The starting design was a helical minibinder of 94 residues, set against the iron-sulfur subunit of bacterial ubiquinol-cytochrome c reductase. It lay with its third and fourth helices across a patch made mostly of target loops. All structures and binding effects described here were computed, and none was measured in a laboratory.

Target sequence: MEVDISTLQPGEKLTVEWRGKPVWILKRTPQQLESLAQTESQLADPKSDRNTYPTPEYAKNQHRSIKPEVFVGVGICTHLGCSPGDKFQTGPQPSLPDDWHGGFLCACHGSTFDVAGRVFKNKPAPDNLEVPPHMYLSDTVLLIGEDKKA

Starting design: PSDKEVLREMIRIAEEILEDLEEKGDREEALKKLQRVLDMPRENRHLFSKEHIKIVKDNLEWFKKNPNSDKLMIQRAREDIEYYRMLLREKENQ

In silico complex, binder last:
């Protein structure tokens, strides 16, 4: 599935459907990118080593992305399949710690994820959000569901 | 009431909370409706995990303490509608 992201602005998230699943394409702000290192010690699987919900090799990095600014993830919580909501505002909010740095909150059972879809410790969800196979066809066109295999 | 009827009522309550906040600007009425979710008969609570019920309770207390939280209440109500619709679809497919 080809997706044109040329109009996607920093802080915006586009949702597309792939195999009946919501796929998020988030263009991250510089602040969102900086937050990934700041909260890494609080994550259950910061390197995405678990394989139940796969992370492709090219996304096994701190940003979980091919290009740091653009995160591509399956928007399905790894606990029981609710879709987490955007919680990009930092600071005190219901169900979030007072020092929240941005991410996603699953409203169903309270699992939280950073802006790379990595789950925080001590949450019902056991794993990071899945990163689907994907590749860039150009600077502004993503192909979801297929990638260049090594 | 059946499980489906309870889920439809929960969706209706959340939709009314959205109307109270977005169209009427009536925060106090929205808070009363959120309290009604917690006041549902215990036999209807089996549809929801203890974790979800605790979240609703903790959020209601947070919203009461934070009078400038209408946008967050709106976002929560939308998220709850999505969750309840998911549960209803599961029941309809059984």
């Amino acid at each position: 599935m080809e997706v044109d992201i040329s109009t996607l602005q920093p802080g915006e998230k586009l949702t597309v459907e792939w195999r009946g699943k919501p796929v998020w394409i988030l263009k991250r702000t510089p602040q969102q990118l900086e937050s990934l290192a700041q909260t890494e010690s609080q994550l259950a699987d910061p390197k995405s080593d678990r394989n139940t919900y796969p992370t492709p090799e090219y996304a096994k990095n701190q940003h979980r992305s091919i290009k740091p600014e653009v995160f591509v993830g399956v928007g399905i919580c790894t606990h029981l399949g609710c879709s987490p909501g955007d919680k990009f505002q930092t600071g005190p909010q219901p169900s979030l710690p007072d020092d929240w740095h941005g991410g996603f909150l699953c409203a169903c059972h309270g699992s939280t994820f950073d802006v790379a879809g990595r789950v925080f410790k001590n949450k019902p969800a056991p794993d990071n959000l899945e990163v689907p196979p994907h590749m860039y066809l150009s600077d502004t066109v993503l192909l979801i569901g297929e990638d260049k295999k090594a | 009431p059946s499980d489906k009827e309870v889920l439809r009522e929960m969706i209706r309550i959340a939709e009314e909370i959205l109307e109270d906040l977005e169209e009427k600007g009536d925060r106090e009425e929205a808070l009363k409706k959120l309290q009604r979710v917690l006041d549902m008969p215990r036999e209807n609570r089996h549809l929801f995990s203890k974790e979800h019920i605790k979240i609703v309770k903790d959020n209601l207390e947070w919203f009461k303490k934070n009078p400038n939280s209408d946008k967050l209440m709106i976002q929560r109500a939308r998220e709850d509608i999505e969750y309840y619709r998911m549960l209803l679809r599961e029941k309809e497919n059984q």

On the binder's third helix, His52 hydrogen-bonded to the backbone of target Cys108, and Ile55 rested against target His109, which also formed a hydrogen bond with Ser49 of the preceding binder loop. Binder Asn59, Trp62 and Phe63 gathered around target Pro94. On the fourth helix, Arg76 hydrogen-bonded to the backbone of target Ala107, Glu79 formed a salt bridge with target Lys87, and Tyr83 and Met86 lay against target Cys82. Every edit below was made in the binder and compared with the current lead, the best design up to that point.

Round 1 changed serine 49 to glutamine and isoleucine 55 to methionine, and predicted affinity rose sharply. Gln49 traded serine's hydrogen bond for packing against target Leu80 and His109. Met55 reached beyond His109 to Ser95, Ala107, Cys108 and Gly110, suggesting that a flexible, unbranched chain filled this space better. Neither edit could be credited alone, and both passed into the current lead.

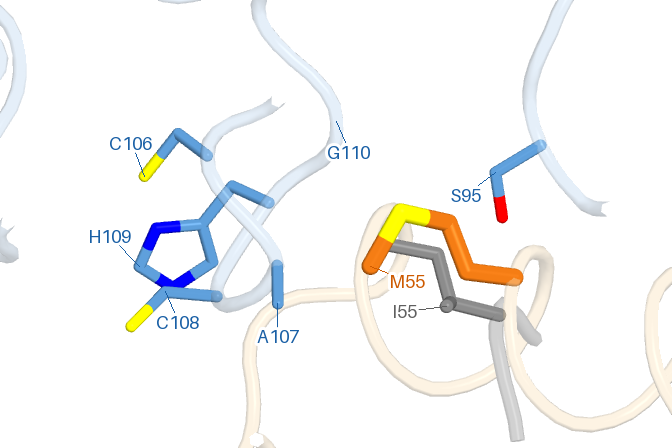
Isoleucine 55 to methionine near target Ser95 and Cys106 through Gly110, with the old side chain gray, the new one orange and target residues blue. Each close-up shows one of several predicted models, with close polar atoms joined by dashes; the text follows the consensus of the predictions, so the two can differ.

With asparagine 59 to aspartate and glutamate 79 to leucine, round 2 was predicted to bind much more weakly. No reliable bound arrangement emerged. Leucine could not have kept the salt bridge to target Lys87, and aspartate put a charge beside target Pro94, so either may have hurt.

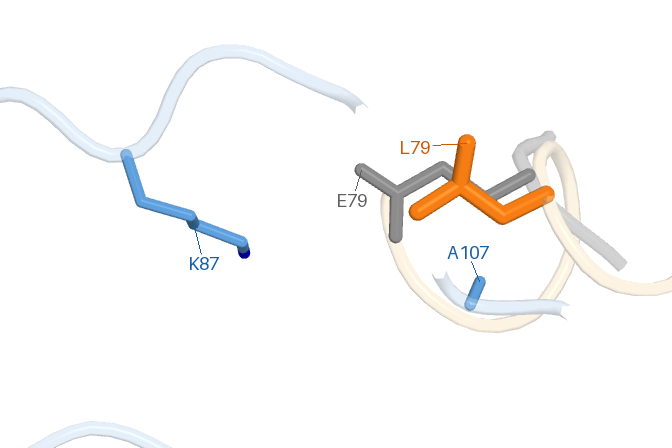
Glutamate 79 to leucine, beside target Lys87 and Ala107.

Round 3 paired arginine 76 to glutamine with methionine 86 to arginine, giving a poorer predicted binder. The shorter Gln76 lost its hold on target Ala107. Arg86 stayed against target Cys82 and added a hydrogen bond to the Leu80 backbone, but this apparently did not compensate.

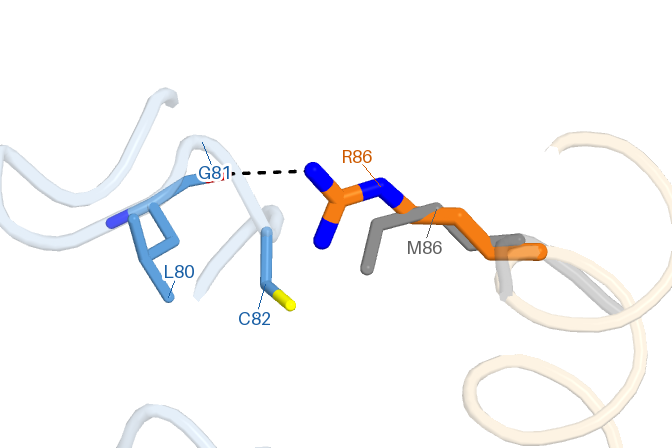
Methionine 86 to arginine, with target Leu80, Gly81 and Cys82.

In round 4, proline 41 to leucine and glutamine 75 to glutamate had a positive predicted effect. Gln75 had only grazed target Lys87, whereas the negatively charged Glu75 formed a salt bridge with it. That was the likelier explanation, since position 41 had no stable target contact either way, though an effect on the binder's own fold remained possible. Both edits joined the current lead.

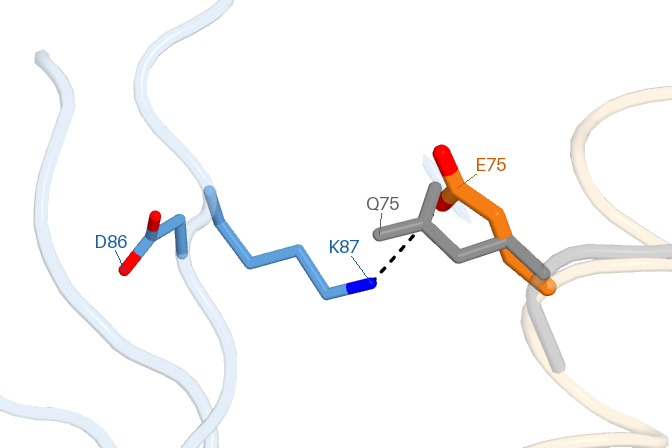
Glutamine 75 to glutamate, near target Asp86 and Lys87.

Round 5 changed arginine 76 to lysine, and predicted affinity fell. Lysine kept the positive charge but lost the backbone hydrogen bond to target Ala107 and hardly met that residue. Charge alone seemed insufficient, as arginine also offers longer reach and a broad, flat group of hydrogen-bond donors.

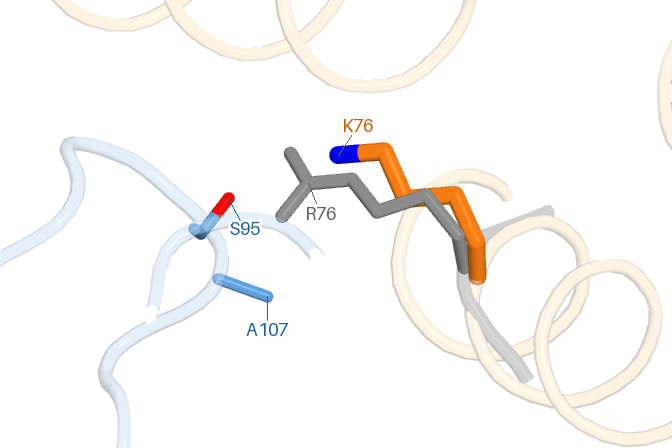
Arginine 76 to lysine, with target Ser95 and Ala107.

Phenylalanine 63 to glutamate and leucine 72 to valine made round 6 a far poorer predicted binder. Both original side chains had rested on target Pro94. Val72 still did, but Glu63 fell away, and binder Asn59 lost its packing there too. Proline's nonpolar ring probably suited an aromatic neighbor better than a charged one, although the smaller valine may have contributed.

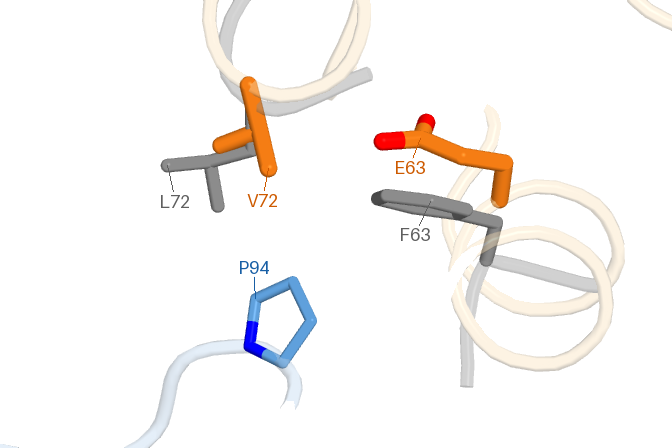
Leucine 72 to valine and phenylalanine 63 to glutamate, around target Pro94.

Round 7, methionine 86 to asparagine, left predicted affinity about the same. The shorter, polar side chain gave up the contact with target Cys82, while binder Gln49 settled against target Leu80. The methionine's packing thus appeared dispensable, but the current lead stayed as it was.

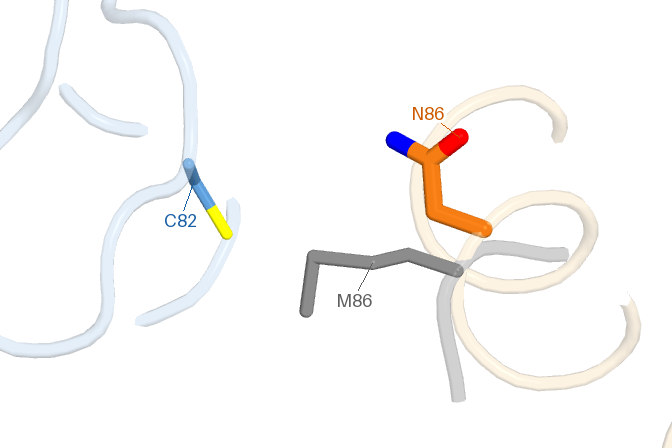
Methionine 86 to asparagine, next to target Cys82.

For round 8, glutamate 51 to leucine and methionine 86 to glutamate, the predicted effect was negative. Leu51 touched target His109 and Pro124 as glutamate had, and Glu86 lost target Cys82. Losing that contact had been harmless in round 7, so the cost more likely lay in the new charge at 86 or the lost polarity at 51.

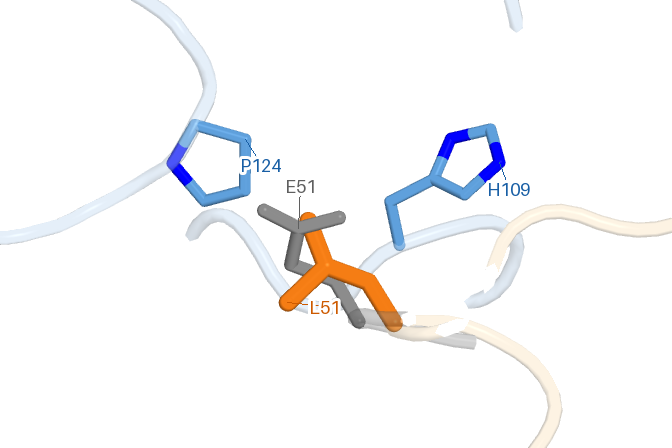
Glutamate 51 to leucine, with target His109 and Pro124.

Round 9 combined methionine 55 to glutamine with tyrosine 83 to leucine, and predicted affinity dropped steeply. Gln55 exchanged broad packing for a hydrogen bond to the backbone of target Ala107. Leu83 kept target Cys108 but lost Cys82 and His109, including the tyrosine's hydrogen bond to the latter. Both edits thinned the cover over the same target segment, which plausibly explained the drop.

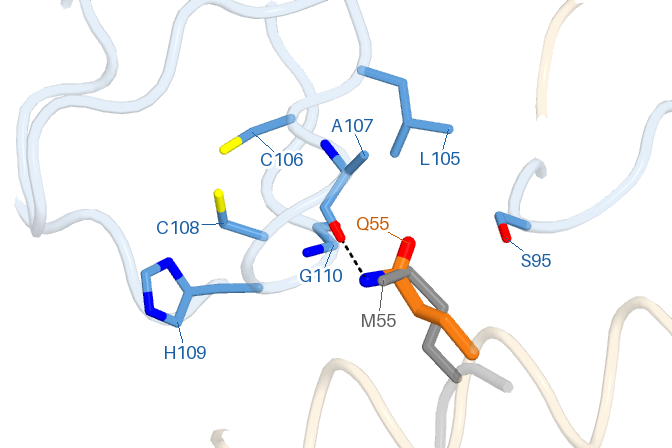
Methionine 55 to glutamine, among target Ser95 and Leu105 through Gly110.

After histidine 52 to alanine and leucine 72 to isoleucine in round 10, the design was predicted to bind more weakly. Ile72 still lay against target Pro94, but alanine's methyl group could not replace the histidine's hydrogen bond to the target Cys108 backbone. That lost bond was the more obvious suspect.

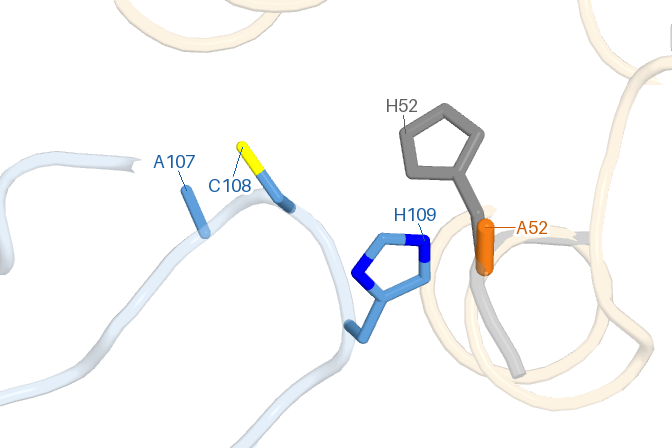
Histidine 52 to alanine, near target Ala107, Cys108 and His109.

Round 11 brought arginine 76 to leucine and tyrosine 83 to tryptophan, with a strongly negative predicted effect. The complex could not be modelled with confidence. Leucine has no side-chain donor for target Ala107, and tryptophan, bulkier and without a hydroxyl, may have fitted badly where tyrosine met target His109.

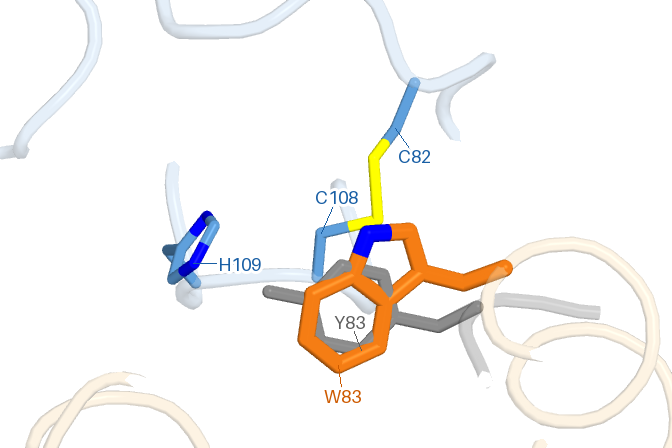
Tyrosine 83 to tryptophan, with target Cys82, Cys108 and His109.

Arginine 76 to isoleucine, in round 12, lowered predicted affinity. Ile76 left target Ala107 for Pro94, while binder Leu72 lost its own contact with that proline. A short, branched hydrophobic group seemed a poor substitute for a long side chain able to hydrogen-bond to the target.

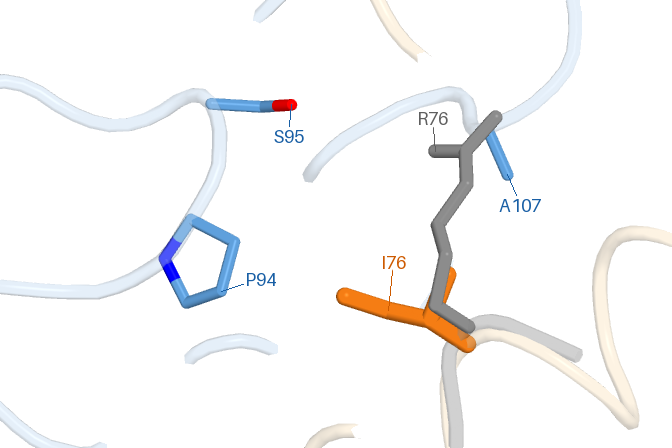
Arginine 76 to isoleucine, near target Pro94, Ser95 and Ala107.

Round 13 changed histidine 52 to methionine and tryptophan 62 to tyrosine, and the result was predicted to bind far more weakly. With no dependable placement on the target, the new contacts were unknown. Methionine could not have supplied the hydrogen bond to target Cys108, and tyrosine offered a smaller ring to target Gln93 and Pro94.

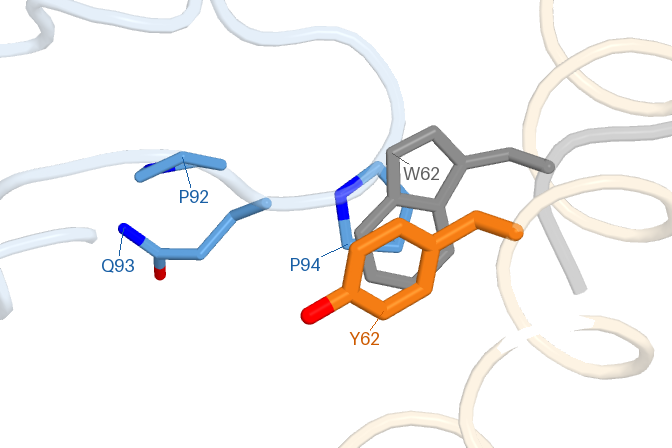
Tryptophan 62 to tyrosine, beside target Pro92, Gln93 and Pro94.

With asparagine 59 to phenylalanine in round 14, predicted affinity was essentially unchanged. Phe59 kept the packing on target Pro94 but gave up the hydrogen bonds to Ser95, and binder Phe63 slipped off the proline. Those bonds appeared replaceable, though the large ring brought no net benefit and was not kept.

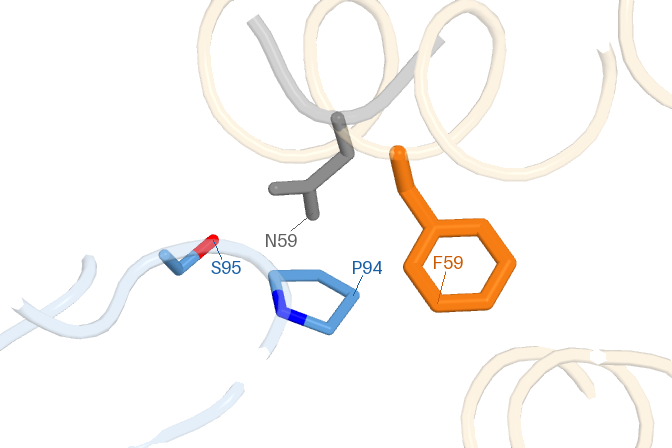
Asparagine 59 to phenylalanine, with target Pro94 and Ser95.

Round 15, arginine 76 to phenylalanine with methionine 86 to leucine, produced a poorer predicted binder. Leu86 maintained the contact with target Cys82. Phe76 spread across target Lys87, Pro94 and Leu105 but lacked arginine's hydrogen bond, suggesting that wider packing did not make up for it.

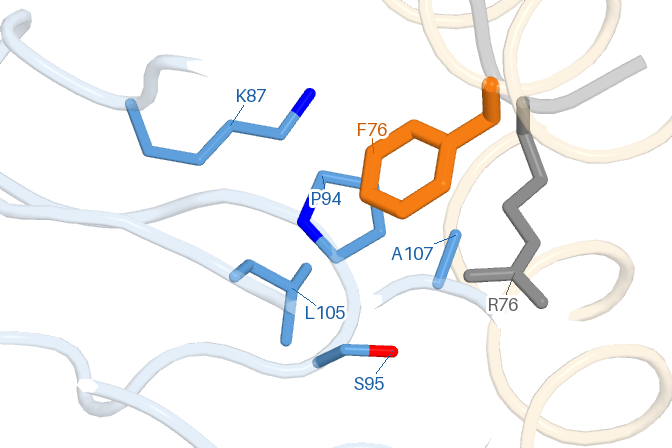
Arginine 76 to phenylalanine, amid target Lys87, Pro94, Ser95, Leu105 and Ala107.

In round 16, glutamate 51 to methionine had a negative predicted effect. Met51 held on to target Pro124 but no longer touched His109. Together with round 8, this hinted that a nonpolar side chain was ill suited to this position.

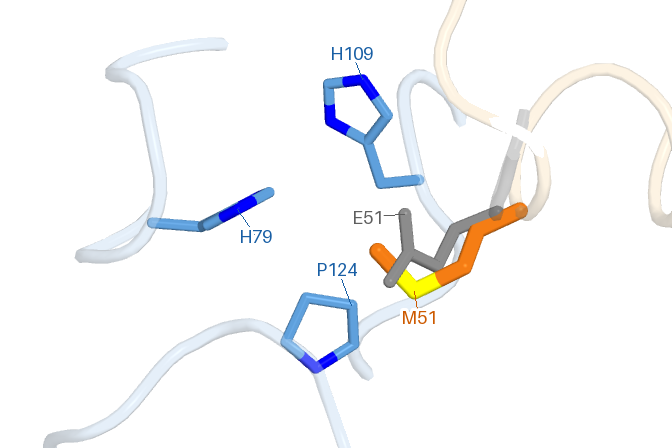
Glutamate 51 to methionine, near target His79, His109 and Pro124.

Round 17 changed asparagine 59 to proline, and the design was predicted to bind more tightly. Pro59 packed against target Pro94 without the hydrogen bonds to Ser95. Binder Arg76 moved its backbone hydrogen bond from target Ala107 to Pro94, Met55 shifted from target Cys108 to Leu105, and His52 added packing on Cys108. Proline usually disrupts a helix, but here its compact ring may have let its neighbors settle more favorably. This design became the current lead.

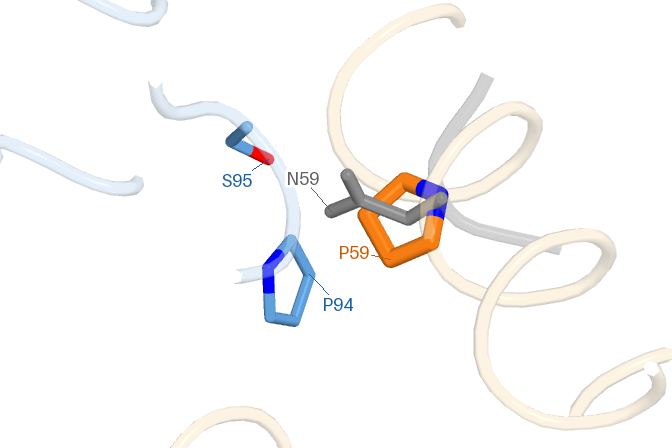
Asparagine 59 to proline, beside target Pro94 and Ser95.

Glutamate 51 to arginine, in round 18, made no appreciable difference to predicted affinity. Arg51 kept the contact with target His109 and also reached Pro124. Since reversing the charge was tolerated, a long polar side chain seemed to matter more than its sign. The edit was not carried forward.

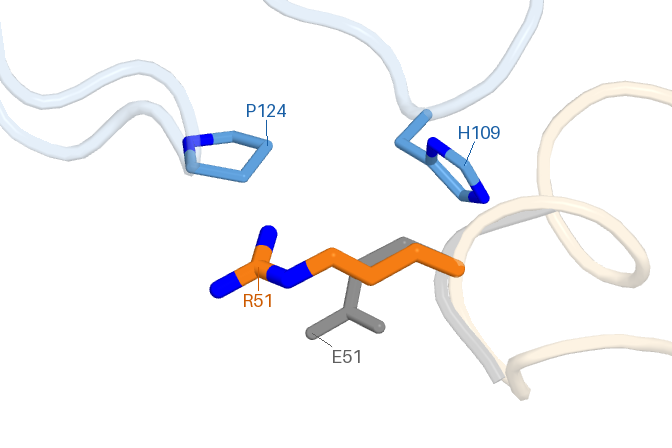
Glutamate 51 to arginine, with target His109 and Pro124.

The best design overall came from round 17 and carried Leu41, Gln49, Met55, Pro59 and Glu75. It was predicted to bind much more tightly than the starting design, with a confidently modelled interface.

Final design: PSDKEVLREMIRIAEEILEDLEEKGDREEALKKLQRVLDMLRENRHLFQKEHIKMVKDPLEWFKKNPNSDKLMIERAREDIEYYRMLLREKENQ

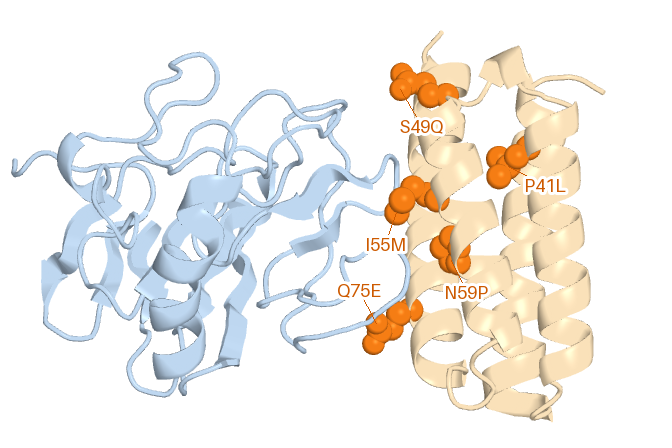
The whole final complex, with the target pale blue, the binder pale orange and side chains that differ from the start as orange spheres.

Against this target, the predictions favored close cover of the segment from Ala107 to Gly110. The binder supplied it with a flexible hydrophobic Met55, a backbone hydrogen bond from His52, and the ring and hydroxyl of Tyr83, with Gln49 alongside. Target Pro94 was best served by a nonpolar surround of binder Pro59, Trp62, Phe63 and Leu72, and target Lys87 by the acidic Glu75 and Glu79. Much of this evidence came from paired edits, so individual contributions remained uncertain.

The clearest single preference was for arginine at binder position 76, which finally hydrogen-bonded to target Ser95 and the Pro94 backbone; every design that replaced it was a poorer predicted binder. Position 51 accepted a long side chain of either charge, and position 86 could forgo its contact. The predictions argued against acidic groups beside target Pro94, nonpolar residues at binder positions 51 and 76, and giving up the polar contacts of binder His52, Glu79 or Tyr83.